Mutations in a minibinder against an HTH tetR-type domain-containing protein

The target is an HTH tetR-type domain-containing protein from Microbacteriaceae, with the sequence: MTGDTPDRRSQIVRAAIDDIIELGVHRATHRSIAARAAVPPGSLTYYFGGLHEIFEAAFRAMYTDMSQEYRARLERATNVDAAIDAVVDLIAGDYVDDRQMRALFEMYSFGSVNATVREYCHDWMRLSRSSLSMHFPERTARALDALIEGWPMHRYFERRDLDRAYVRDVVQAVVRLG

The starting design is a minibinder of 71 residues, with the sequence: MLDLDGLSPEDQDEALDAAFDVVHDGEDEAQALFIRGLITEGEHAELEAPLQPVNRRLVRARRRAERRRAR

Modelled complex:
């Protein structure tokens, strides 16, 4: 009976992430989340003390998973050129797709009013810079993280792939400054 | 207060789901007001506080109904 097989809390959290992506924090509700998770409404109340707690759990799961992937990509780099390639992949590759980008927009928006998710946004940035600091000085890591945050947003709204060769040139220039 | 003993299992589930939905509708409305900036975080908490004992009673009632069916 490991949290109801399958793990019911995790099932609800995954459904909540999907619901927030589809409806936004403004329209996602207990009802829509329960329907997406295919659980009775009482299952939500068993695990969570309100809609805000469901959103907090959803965003926590999302950013911690993304931070782990961010770190894993940088850990695999064994020299500075491999680390640069990893950064280019974080910016221009398959690290963040449109669904994840939409979810990040919702997390930033909810973090502007919810103190817990504001701390998650701060932790998200801190973890990203810590991962980059395996290869780069702090000043460089901050600049590279700004590019990793910004260029995928441009791709999302412009509906165009980034120029990977140019991204690499810019990343290299930032690394040389440091 | 919620007396489920005279109901079929289907009717018990329906009554409990309806009661959870009523509480959830209140919580969802309070959150919408908060996100829109019409109430503070503290006022949001005040609107939800009376619902906590109701939620606990509903959870217990569901567990009792489930145990009776399982025996």

All structures and binding effects described here are computed predictions, and none has been measured.

The first trial makes the mutation D28N in the starting design, which serves as the reference until a variant outranks it. D28, in the binder's first helix, lies against target T29 and H30 and hydrogen bonds to both the backbone and the side chain of H30. Carrying D28N, the binder is predicted to be greatly impaired in binding relative to the reference. The variant cannot be placed reliably on the target, so its contacts are unknown. Asparagine keeps the size of aspartate but loses the charge and turns an acceptor oxygen into a donor group, which probably suits the bonding to H30 poorly. D28 is retained.

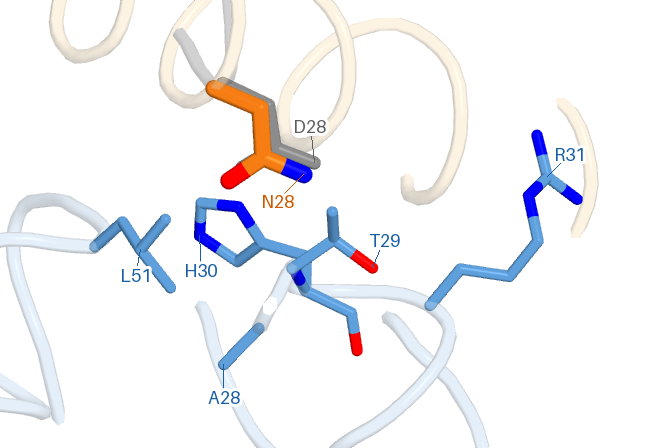
D28N, laid onto the earlier design's pose near target T29, H30, R31 and L51, with the old side chain in gray, the new one in orange and target residues in blue. Here and below, any dashes link polar atoms that lie close in one sampled model; the text goes by what most predictions agree on, which may be fewer bonds.

The second trial, D28E, replaces the same aspartate beside target T29 and H30 with the other acidic residue. This mutation is expected to be highly detrimental to binding relative to the reference. Again no dependable bound arrangement emerges. Glutamate preserves the charge but adds a methylene group, which suggests that charge alone is insufficient and that the carboxylate must sit at a particular distance from the helix. The reference stands.

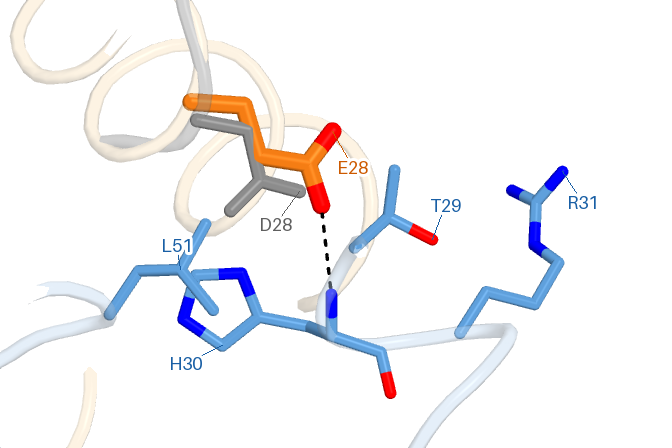
D28E, shown with target T29, H30, R31 and L51.

The third trial introduces D21L in the first helix, where the aspartate rests against target R31 and forms a salt bridge with it. The variant is predicted to be roughly affinity-preserving. L21 cannot form the salt bridge, but it still meets R31 and also touches target P41. Either the nonpolar contact compensates or the ion pair contributes little to begin with. The mutation is not carried forward.

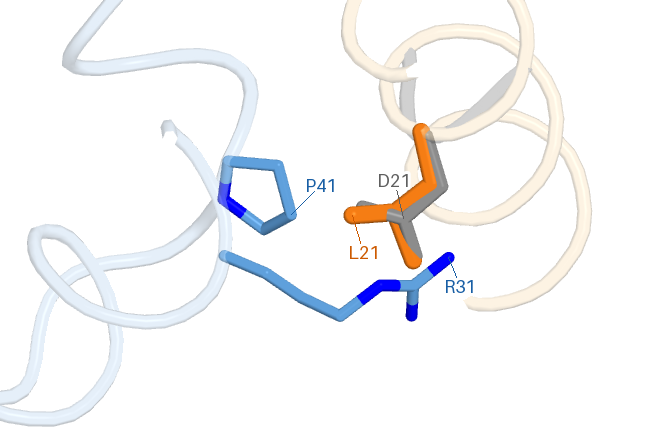
D21L, shown with target R31 and P41.

The fourth trial, R63E, reverses the charge of a residue in the second helix that has no persistent contact with the target. With this mutation, the binder is modelled as binding the target more readily. E63 only grazes target Y46, so direct contacts do not explain the gain. A more favorable distribution of charge, across the interface or within the binder, is one possibility. The R63E variant becomes the reference.

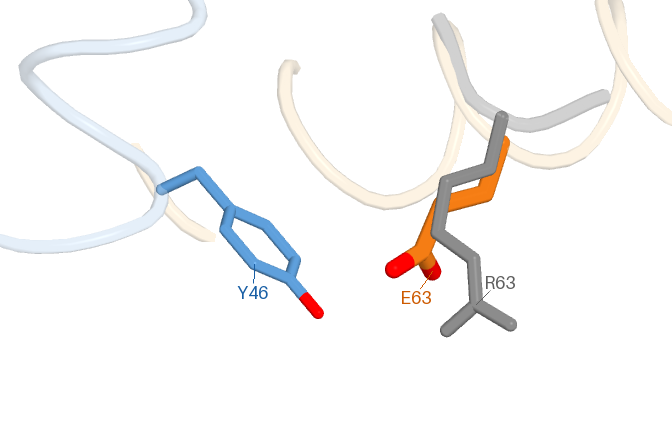
R63E, shown with target Y46.

The fifth trial makes H24Y in the first helix. The histidine sits among target H30, P41 and L44 and hydrogen bonds to target T45. Set against the reference, the H24Y variant is predicted to be a much weaker binder. It has no well-defined position on the target from which to read contacts. The longer tyrosine plausibly crowds this site and cannot put its hydroxyl where the imidazole meets T45. H24 is kept.

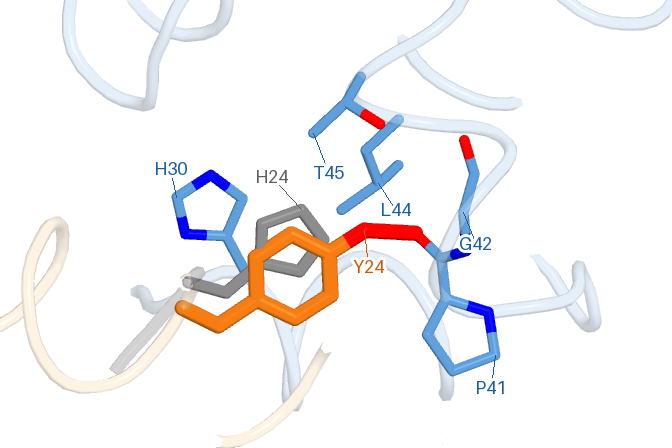
H24Y, shown with target H30, P41, G42, L44 and T45.

In the sixth trial, F20L replaces a phenylalanine of the first helix that covers target P41, G42 and T45. Carrying F20L, the binder is computed to be severely impaired in binding compared with the reference. The modelled complex is too uncertain to assign new contacts. Proline and glycine offer a shallow surface on which a flat aromatic ring can lie, and the smaller, branched leucine probably covers it less well. The phenylalanine stays.

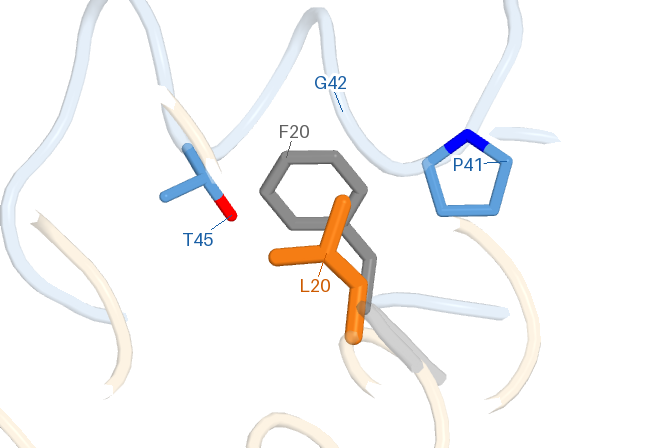
F20L, shown with target P41, G42 and T45.

The seventh trial applies D28E to the design that now carries R63E, in which D28 still contacts target T29 and hydrogen bonds to target H30. Relative to this reference, D28E is predicted to be strongly detrimental to binding. As before, the variant finds no reliable placement. The distant change at position 63 apparently does nothing to accommodate the longer side chain, and the mutation is set aside.

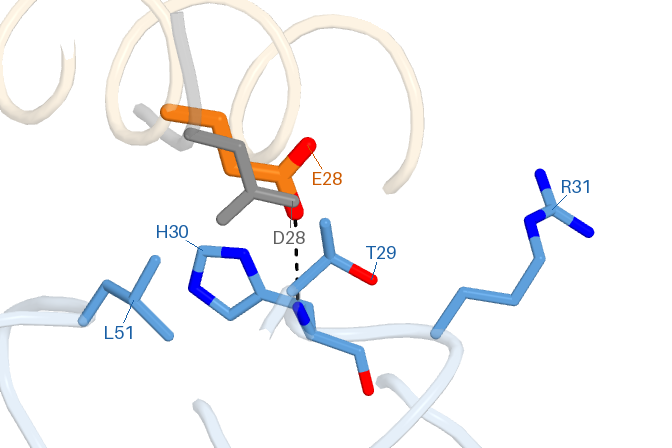
D28E in the seventh trial, shown with target T29, H30, R31 and L51.

The eighth trial, H24Q, exchanges the histidine that touches target H30, P41 and L44, and bonds to T45, for a flexible amide. The variant is computed to be sharply affinity-lowering. Q24 keeps the contacts with H30 and P41 and the hydrogen bond to T45, and it adds a bond to the P41 backbone. However, it no longer reaches L44, binder D17 and F20 lose their packing against P41, and binder D21 loses its packing against target R31. Taken with H24Y, this suggests that the compact imidazole ring helps seat the surrounding helix in a way that hydrogen bonding alone cannot. The reference is unchanged.

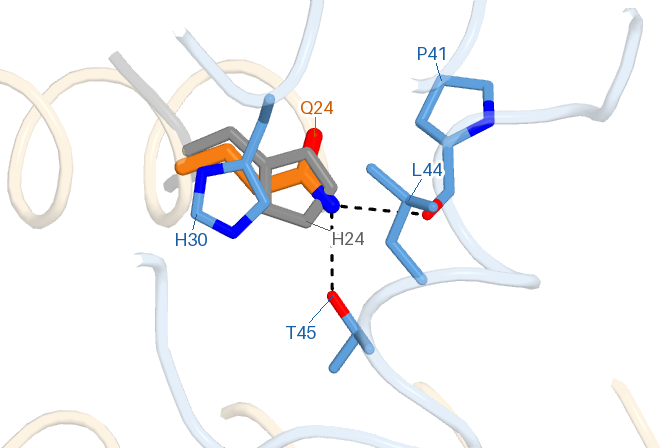
H24Q, shown with target H30, P41, L44 and T45.

The ninth trial makes F34L near the end of the first helix, where the phenylalanine leans on target V113. The binder is now predicted to bind the target more readily. L34 maintains the contact with V113. Elsewhere, binder Q31 gains contact with target F110 and recovers a hydrogen bond to the backbone of target H52 that was present in the starting design, while binder E41 reaches target N114. A smaller hydrophobic side chain may let this end of the binder settle closer. F34L joins R63E in the reference.

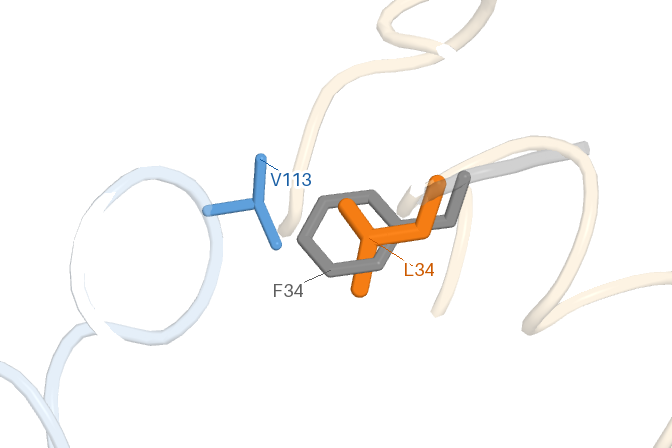
F34L, shown with target V113.

The tenth trial, E27Q, neutralizes a glutamate of the first helix that touches target H30 and hydrogen bonds to it. The E27Q variant, set against the reference, is expected to be a stronger binder. Q27 still lies against H30, but its hydrogen bond goes to the backbone of target G49, and binder E48 comes into contact with target H52. Unlike a carboxylate, an amide can donate a hydrogen bond to a backbone carbonyl, which may account for the preference. E27Q is carried forward with F34L and R63E.

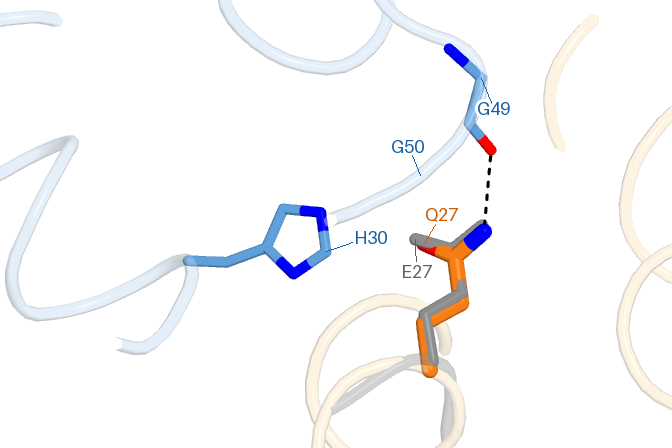
E27Q, shown with target H30, G49 and G50.

The eleventh trial introduces E48S in the second helix, shortening the glutamate that now rests on target H52. Carrying E48S, the binder is predicted to be impaired in binding relative to the reference. S48 makes no lasting contact with the target, and a new hydrogen bond from binder Q27 to target H30 does not offset the change. Serine is probably too short to reach H52, and the loss of negative charge beside the histidine may also matter. E48 is retained.

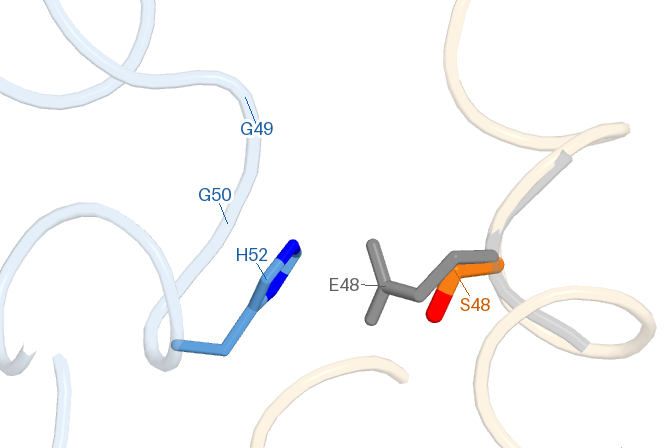
E48S, shown with target G49, G50 and H52.

The twelfth trial tests D28N in the E27Q+F34L+R63E background, where the aspartate lies against target T29 and H30 and bonds to the backbone and side chain of H30. The mutation is expected to be detrimental to binding, though the drop is less severe than in the first trial. N28 keeps the T29 contact and the bond to the H30 side chain, but loses the backbone bond and the packing against H30. Binder D21 also ceases to pack against target R31. This supports the inference that a short carboxylate is best able to engage both parts of H30 together. The aspartate stays.

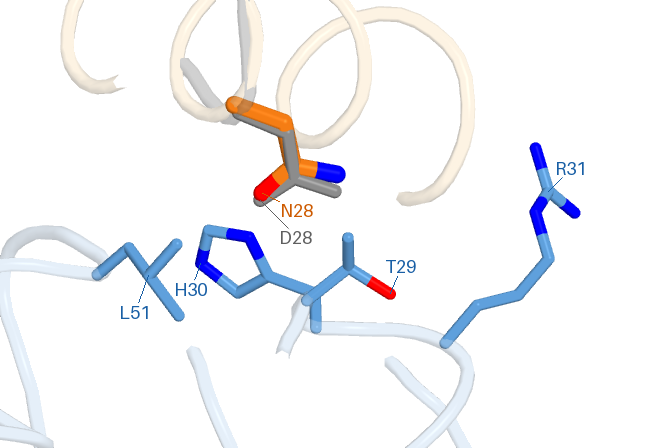
D28N in the twelfth trial, shown with target T29, H30, R31 and L51.

The thirteenth trial makes D21S. In the current reference, D21 touches target R31 and P41 and keeps its salt bridge to R31. The variant is modelled as approximately affinity-preserving. S21 only brushes those residues. Since both leucine and serine are tolerated, neither the salt bridge nor the packing at this position seems to contribute much, perhaps because binder D25 also pairs with R31. The mutation is not adopted.

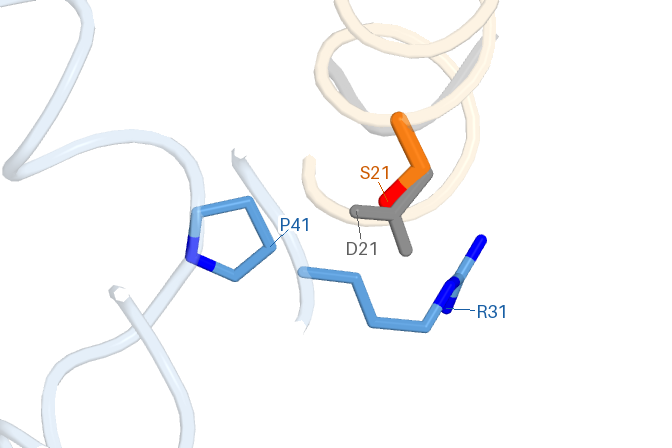
D21S, shown with target R31 and P41.

In the fourteenth trial, Q52D replaces a glutamine of the second helix that lies against target G49 and hydrogen bonds to its backbone. With Q52D, the binder is predicted to bind the target about as before. D52 has no sustained contact with the target. The lost bond may be worth little because a flexible polar side chain can bond to water instead. The reference keeps Q52.

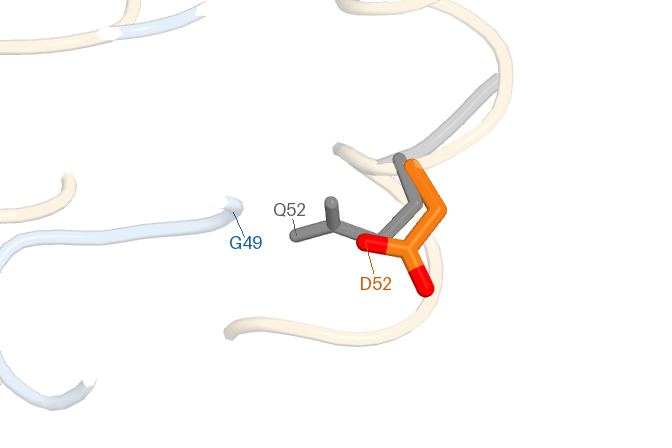
Q52D, shown with target G49.

The fifteenth trial, F20K, puts a lysine in place of the ring that spans target P41, G42 and T45. Set against the reference, the F20K variant is computed to be a far weaker binder. K20 still touches G42 and T45 but leaves P41. Binder D17 and D21 also lose contact with P41, and D21 stops packing against target R31, although binder Q27 gains a hydrogen bond to target H30. As with F20L, the likely cause is the absence of a broad, rigid ring to hold this stretch of helix against the target. F20 is kept.

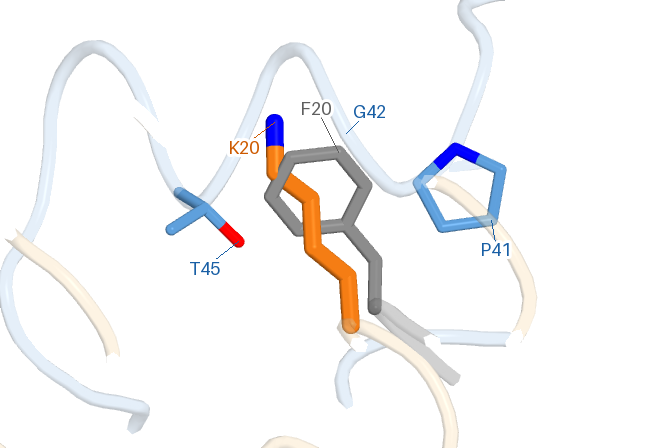
F20K, shown with target P41, G42 and T45.

The best design overall is E27Q+F34L+R63E, which has a confidently modelled interface and is predicted to bind far better than the starting design. Its sequence is: MLDLDGLSPEDQDEALDAAFDVVHDGQDEAQALLIRGLITEGEHAELEAPLQPVNRRLVRARERAERRRAR

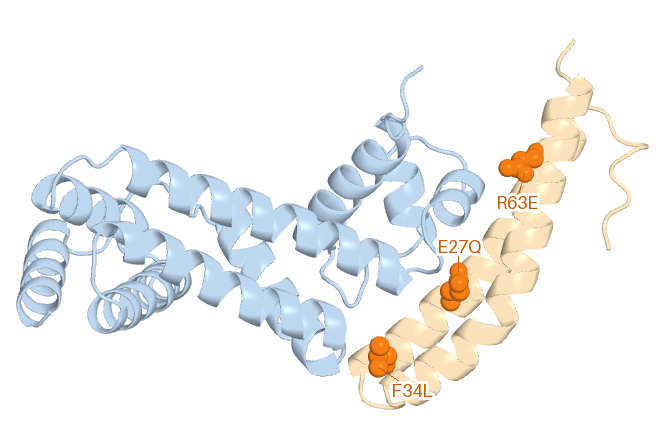
The whole final complex, with the target in pale blue, the binder in pale orange and the side chains of E27Q, F34L and R63E as orange spheres.

The predictions favor a binder whose first helix carries the interface through positions 20, 24 and 28. They call for an aromatic ring at 20 over target P41, G42 and T45, a histidine at 24 that reaches target L44 while bonding to T45, and an aspartate at 28 that engages both the backbone and the side chain of target H30. Further along this face, they prefer a neutral amide at 27, directed to the backbone of target G49, and leucine over phenylalanine at 34, beside target V113. Binder Q31 and I35 fill out the modelled contact around target F110, although neither is tested by mutation.

In the second helix, the predictions favor a side chain at 48 long enough to reach target H52, as glutamate is, and glutamate over arginine at 63, for reasons the contacts leave open. Binder positions 21 and 52 tolerate the replacements tried, despite their modelled salt bridge and hydrogen bond. The changes to avoid are removing the ring at 20, exchanging the histidine at 24 for a larger ring or a flexible amide, lengthening or neutralizing the aspartate at 28, and shortening the glutamate at 48 to serine.